Q: The target is a heavy metal transport/detoxification protein from Acrocarpospora, possibly one domain of it: MTTHAYVVQGMHCQNCVATLTGKVSQVPGVSGVDIDLPTGRMEITGADPVVDAAIRQIIEESGYTLT

The starting antibody Fv, numbered sequentially along each chain, is: VH: DVKLVESGGGLVKLGGSLKLSCAASGFTFSDFYMSWVRQTPEKRLELVAVITQRGFSKYYPDTVKGRFTISRDNAQNTLYLQMSSLKSEDTALYYCARITIALGFAMDYWGQGTTLTVSS VL: DVVMTQTPLSLPVSLGDQASISCRSSQSLDDSDGYPALHWYLQKPGQSPKLLIYKISNRFSGVPDRFSGSGSGTDFTLKISRVEAEDLGVYFCSQSSVETSTFGGGTKLEIK

Predicted starting complex, target first:
């Protein structure tokens, strides 16, 4: 298991955190999701690299930006 | 083997405070969401609190929000529940439970529980 | 809040019988995002709950294949094809999401 960190821009509420967590948790191979709302840091535990592509797609489809 | 052992239960007066602990072993504690679930004297199960792997998020039902605080120490493999402003309705057996996201947020392992009794 | 209602409250059976336990949610649990998810737990006398079935129909590790779960929408069923003595206890359904879990009131499986 490996942990990947992302910085997500555009999240402004705890509902947003819970919604994104739910969507990311459905990606095959994801075993952990934790999002720090103030910094936009998202830590995901899961298998590389298929997990990374799916995560990026979900974030962009949700209307957020990755840095 | 996954093992969760709760402690810190006891008899407390109305309005009092108590802190529960849960010692975890047999798995990588910091990789999992953790929860507290209570079982009332009527045997109903009620979620009390959820905490994410690093504790970036914590969730509570309205019945305990503002009175209870879940926390974790990942270096010590320990989960906590700080309870205050206790009411008679808080009398229950308190379980520590591991949440596994890949199983649909199911509580796949539970401890043996620790009893809180709130007396008037 | 999603209210989970179980029937029957008590289910007397003979060993070897089929048993069926119903769980109904106050809101549909159908969701393309995969939550809330429907689970079943067994609590044997004097023990803590143990996960049996997760996400409607998946057996947890070590759960015998005589246990099966089914359902959709608001209606869910746990079936035991041939009840054994070790199956006795209280069965709880639940729904879980990122933020919350709610539990049914339980169904006691007991010998006639």

All structures and binding effects here are predictions, not measurements.

What does heavy-chain Y33Q in CDR-H1 do?

A: It scores far below the starting design. Heavy-chain Tyr33 hydrogen-bonds to the backbone of target Val33, in a strand, and with glutamine the model finds no reliable binding position. Glutamine can form hydrogen bonds too, but probably lacks the reach and rigidity to make this one.

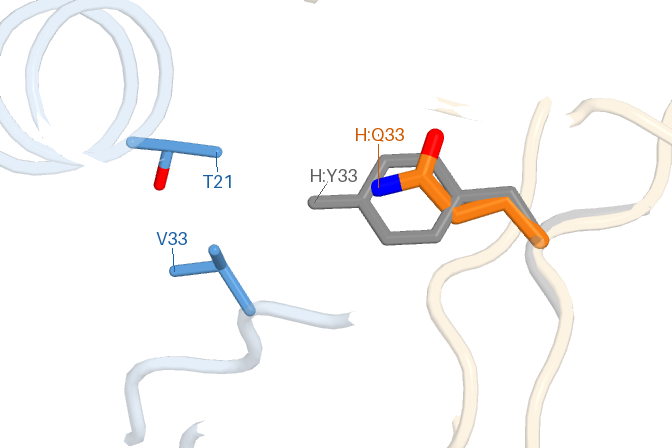
Heavy-chain Y33Q is overlaid on the parent's pose near target Thr21 and Val33, with the old side chain gray, the new one orange and target residues blue. Here and below, any dashes link polar atoms that lie close in one sampled model; some don't hold up in repeat predictions, and the text doesn't count them.

Q: And light-chain Y35S, in CDR-L1?

A: This mutant also scores far below the parent, still the starting design. Light-chain Tyr35 rests against Gly22 in a target helix, whereas the serine mutant has no dependable placement. Glycine leaves an open patch on a helix that a broad ring can cover and serine probably cannot.

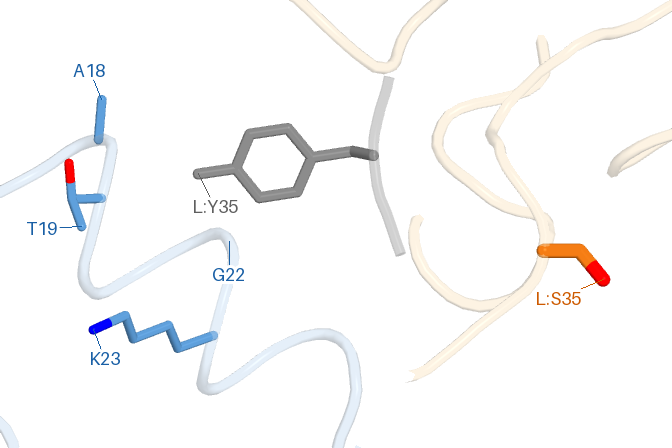
Light-chain Y35S is overlaid on the parent's pose beside target Ala18, Thr19, Gly22 and Lys23.

Q: What about heavy-chain T100S with light-chain Y35P?

A: The pair scores far below the parent, and its docking is uncertain. Heavy-chain Thr100, in CDR-H3, has no stable contact to lose, while proline removes the ring over target Gly22 and constrains the loop. That loss is the likelier cause, though the mutations are not separated.

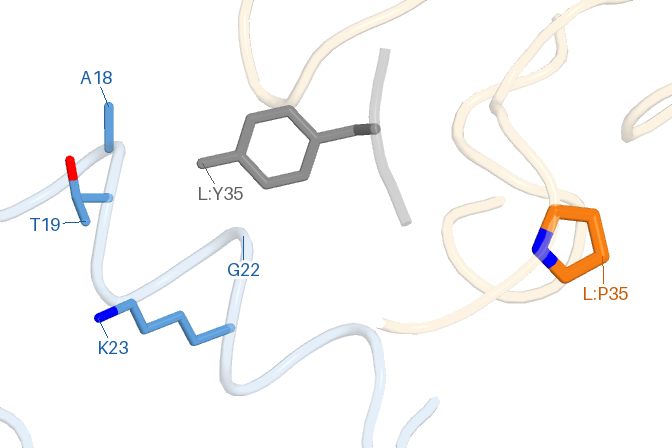
Light-chain Y35P is overlaid on the parent's pose beside target Ala18, Thr19, Gly22 and Lys23.

Q: How does light-chain G34V fare?

A: It scores above the parent and replaces it. Light-chain Gly34 only grazes target Gln26, and valine makes no consistent contact here. However, neighboring Tyr35 gains packing on target Lys23, and heavy-chain Ile101 on target Ser31. Valine may act indirectly by stiffening CDR-L1.

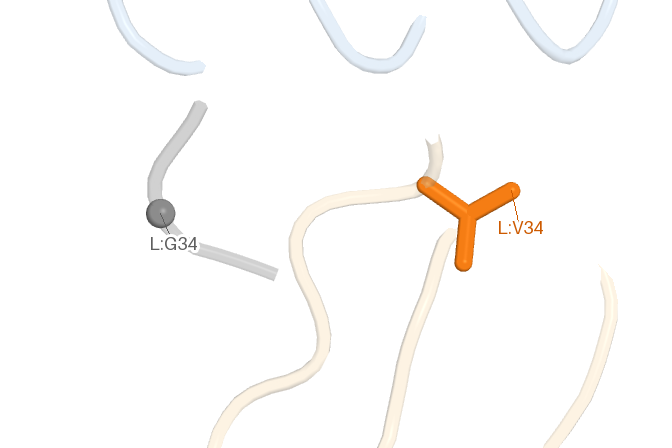
Light-chain G34V is shown with the old binder overlaid on the new pose and no target residue near enough to draw.

Q: What comes of heavy-chain S57N with light-chain S32I?

A: Together they score above the parent, and both carry forward. In CDR-H2, Ser57 hydrogen-bonds to target Gln14; asparagine instead bonds to target Asp34 and the backbone of Ile35. Heavy-chain Arg54 and Phe56 also gain contacts with Asp34. An amide, both donor and acceptor, suits an exposed strand. Light-chain position 32 has no lasting contact either way, so Asn57 is the plausible contributor, though it is not tested alone.

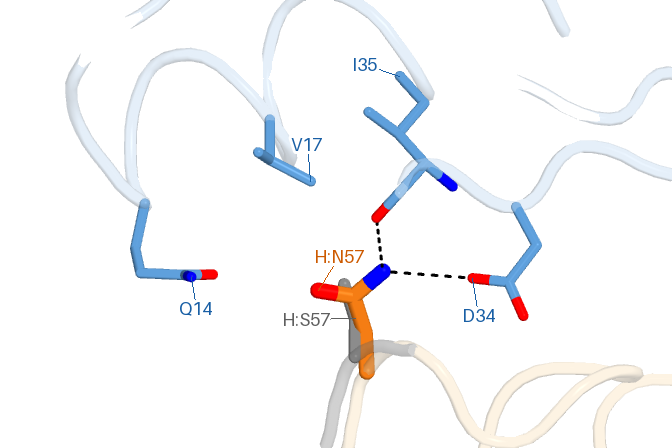
Heavy-chain S57N is shown with target Gln14, Val17, Asp34 and Ile35.

Q: Next, heavy-chain T52I with light-chain D33E?

A: That mutant scores far below the parent. Heavy-chain Thr52, in CDR-H2, packs against target Asp34 and hydrogen-bonds to it, while light-chain Asp33 has no regular contact in this parent. The mutant cannot be placed with confidence, perhaps because isoleucine puts a larger, nonpolar group where a hydroxyl meets the carboxylate.

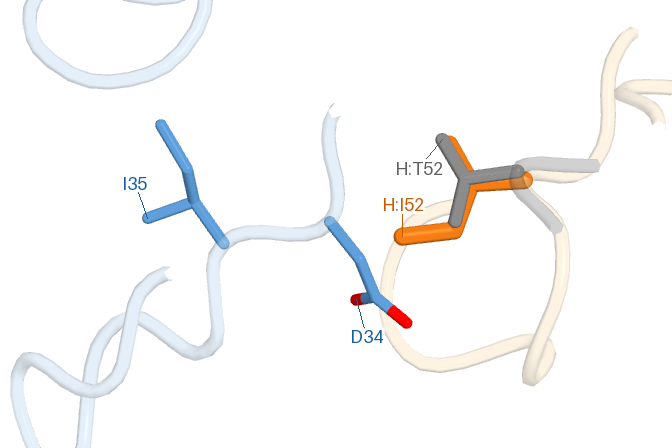
Heavy-chain T52I is shown with target Asp34 and Ile35.

Q: And heavy-chain Y59M with light-chain D33Q?

A: They score about level with the parent and are not kept. Methionine loses the faint touch of heavy-chain Tyr59 on target Val17, light-chain Gln33 just brushes target Thr19, and heavy-chain Asp31 gains packing on target Thr45. Both mutated positions seem peripheral.

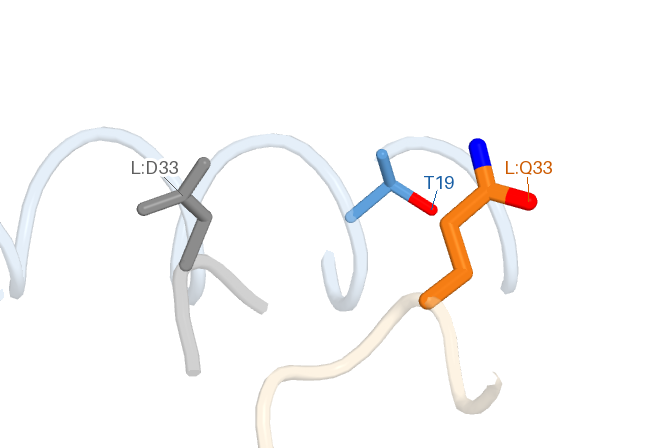
Light-chain D33Q is shown near target Thr19, with the old binder overlaid on the new pose.

Q: What happens with heavy-chain D31L and T52Y?

A: The result is far below the parent, with no trustworthy pose. Asp31, in CDR-H1, only skims target Met1, Ser31 and Thr45, so the bond from Thr52 to target Asp34 looks the greater loss. Tyrosine has a hydroxyl, but on a ring that is probably too bulky here.

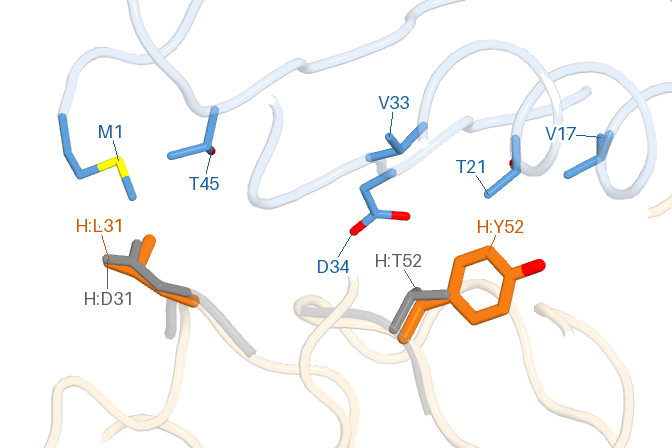
Heavy-chain T52Y and D31L are shown with target Met1, Val17, Thr21, Val33, Asp34 and Thr45.

Q: How about heavy-chain F56V with Y59R?

A: These score far below the parent. Phe56 lies across target Asp34, Ile35, Asp36 and Glu43. Valine keeps the backbone bond to Asp34 but covers only the two aspartates, and heavy-chain Arg54 and Gly55 each lose a contact with Asp34. Arg59 merely grazes target Gln14. The pattern suggests that this flat strand surface needs broad coverage.

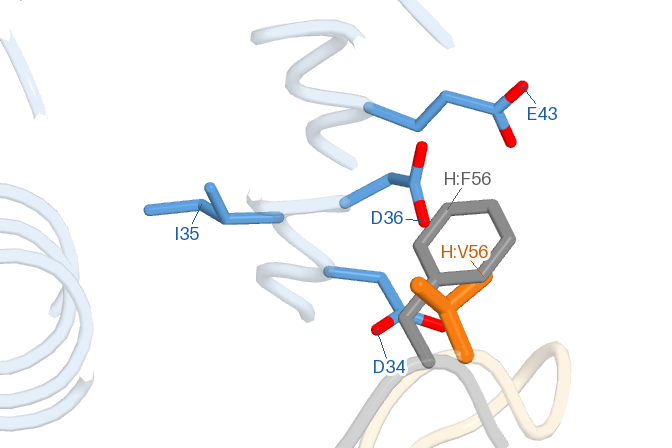
Heavy-chain F56V is shown with target Asp34, Ile35, Asp36 and Glu43.

Q: And heavy-chain T52Q with F56H?

A: This combination scores far below the parent too, and yields no convincing complex. Glutamine is longer than the threonine that bonds to target Asp34, and histidine is smaller and more polar than the phenylalanine covering the strands. Either could be responsible.

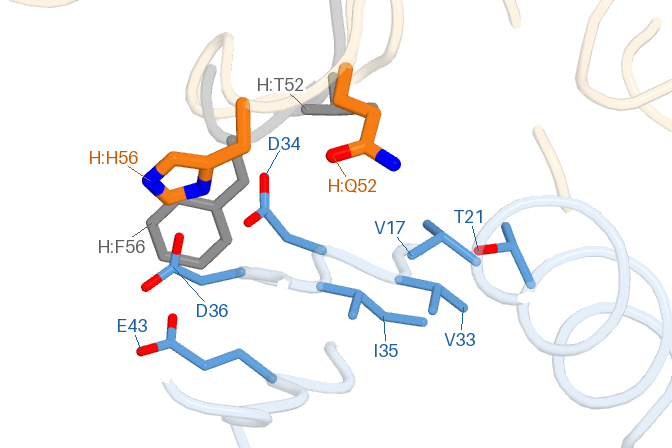
Heavy-chain F56H and T52Q are shown with target Val17, Thr21, Val33, Asp34, Ile35, Asp36 and Glu43.

Q: What do heavy-chain F56L and I101H do?

A: They put the score far below the parent's. Leu56 misses target Ile35 and Glu43 and loses its backbone bond to Asp34, and heavy-chain Arg54 and Gly55 again lose contacts. In CDR-H3, His101 gains a hydrogen bond to the backbone of target Ser31 but gives up isoleucine's packing on Ser25. The new bond apparently cannot offset the losses.

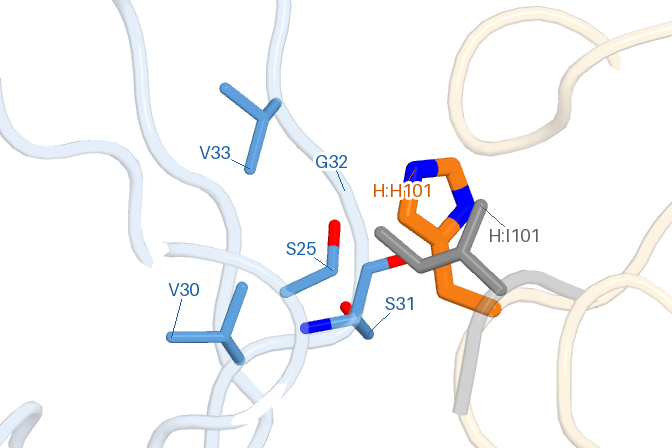
Heavy-chain I101H is shown with target Ser25, Val30, Ser31, Gly32 and Val33.

Q: What about heavy-chain N57Y with light-chain D33L?

A: The mutant scores far below the parent. Heavy-chain Tyr57 leans on target Gln14, giving up asparagine's bonds to Asp34 and Ile35, and heavy-chain Arg54 stops packing on Asp34. Light-chain Leu33 hardly reaches target Thr19. The lost strand bonds are the likeliest explanation.

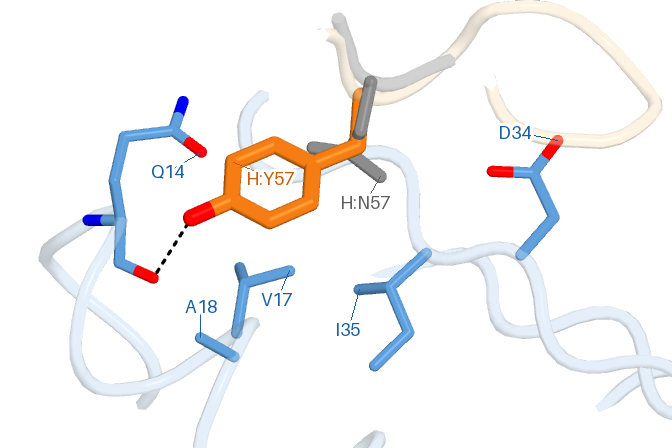
Heavy-chain N57Y is shown with target Gln14, Val17, Ala18, Asp34 and Ile35.

Q: And heavy-chain G55F with light-chain D33E?

A: This pair scores above the parent and becomes the new one. Heavy-chain Phe55 keeps glycine's backbone bond to target Asp34 and spreads across Asp34, Ile35, Asp36, Arg41 and Glu43, largely the patch that heavy-chain Phe56 covered. The loop's contacts shift: heavy-chain Gln53 leaves target Gly32 to bond and pack with Asp34, while Thr52 and Arg54 stop packing there.

Light-chain Glu33 only brushes target Thr19, so the ring's wider coverage probably matters more. Glu33's presence here also points to T52I as the trouble in their earlier pairing.

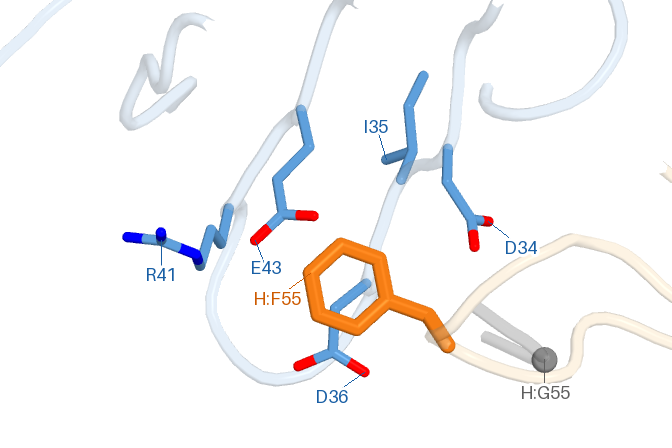
Heavy-chain G55F is shown with target Asp34, Ile35, Asp36, Arg41 and Glu43.

Q: How do heavy-chain I101S and F105S fare?

A: They score below the parent. Both original CDR-H3 side chains pack on target Ser25, and Ile101 also on Gly32. Ser101 instead hydrogen-bonds to the backbone of target Ser31 and Gly32, while Ser105 makes no sustained contact. Heavy-chain Ala102 gains target Ser31, and light-chain Val34 loses a contact it has in this parent with target Ala18. Nonpolar bulk seems worth more here than extra hydrogen bonds, which must compete with water.

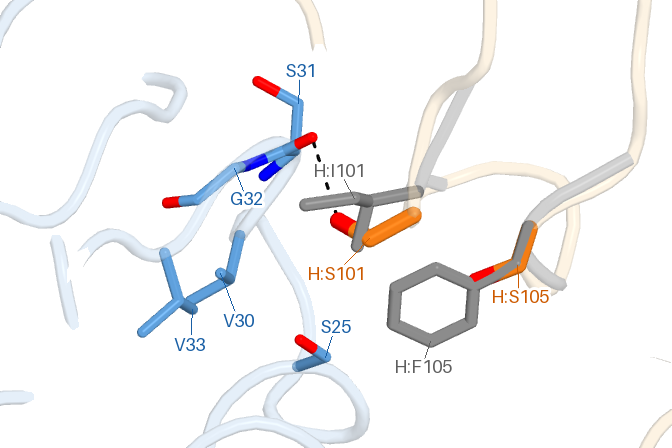
Heavy-chain I101S and F105S are shown with target Ser25, Val30, Ser31, Gly32 and Val33.

Q: What does light-chain Y35W do?

A: It scores about the same as the parent, so tyrosine stays. Tryptophan covers the same target Gly22, Lys23 and Gln26, although light-chain Val34 loses target Ala18. Set beside serine and proline, this suggests that the helix needs an aromatic face, with no gain from a larger one.

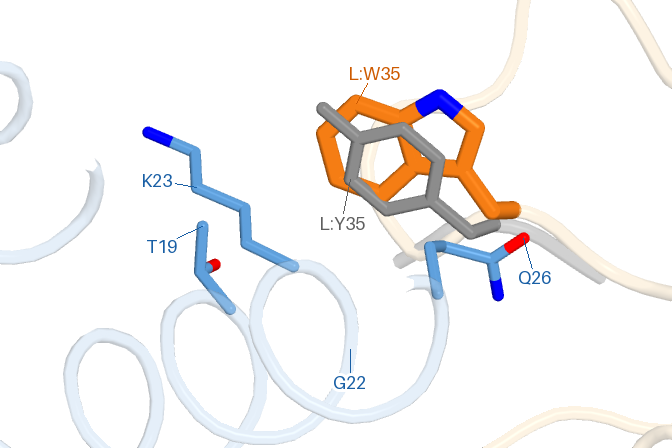
Light-chain Y35W is shown with target Thr19, Gly22, Lys23 and Gln26.

Q: And heavy-chain F56Y?

A: The score is essentially unchanged, and the parent stays. Either ring only grazes target Asp34. With heavy-chain Phe55 now covering the strands, the added hydroxyl seems to have little to act on.

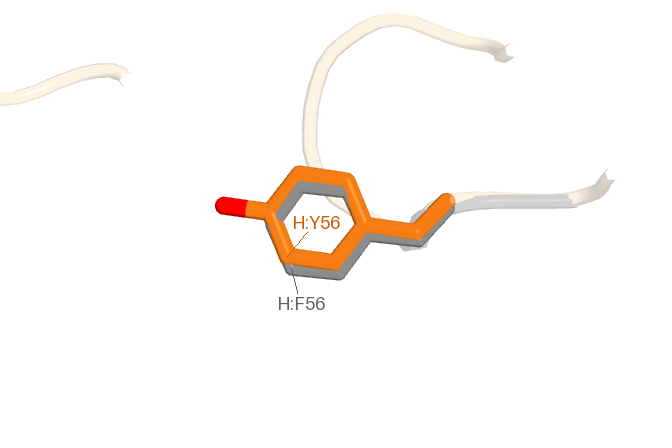
Heavy-chain F56Y is shown with no target residue near enough to draw.

Q: Which design is best overall?

A: The one with heavy-chain G55F and S57N and light-chain S32I, D33E and G34V. It scores far above the start and has a confidently predicted interface: VH: DVKLVESGGGLVKLGGSLKLSCAASGFTFSDFYMSWVRQTPEKRLELVAVITQRFFNKYYPDTVKGRFTISRDNAQNTLYLQMSSLKSEDTALYYCARITIALGFAMDYWGQGTTLTVSS VL: DVVMTQTPLSLPVSLGDQASISCRSSQSLDDIEVYPALHWYLQKPGQSPKLLIYKISNRFSGVPDRFSGSGSGTDFTLKISRVEAEDLGVYFCSQSSVETSTFGGGTKLEIK

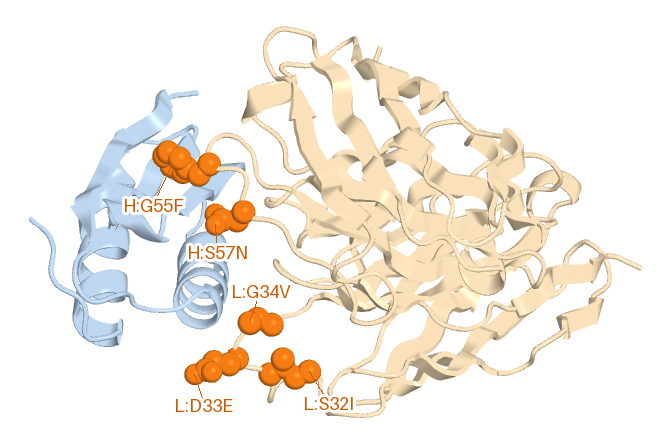
The whole final complex is shown with the target pale blue, the binder pale orange and side chains that differ from the start as orange spheres.

Q: What does this target want from a binder?

A: The predictions favor hydrogen bonds along the target strand from Val33 to Ile35, centered on Asp34. Heavy-chain Tyr33 reaches the backbone, compact polar Thr52 and Asn57 meet Asp34, and the backbone of positions 53 to 55 adds further bonds. Beside them, heavy-chain Phe55 supplies a broad ring across the strands, and Arg54 forms a salt bridge with target Glu43.

On the helix, they favor packing: light-chain tyrosine or tryptophan at 35 over target Gly22, and nonpolar heavy-chain Ile101 and Phe105 at target Ser25. Light-chain Val34, Val98 and Glu99 surround target Ala18, while light-chain position 33 appears tolerant.

The predictions argue against replacing heavy-chain Tyr33 with glutamine, enlarging Thr52 or Asn57, shrinking the rings that cover the strands and helix, or trading CDR-H3 packing for hydrogen bonds, though several of these lessons rest on paired mutations.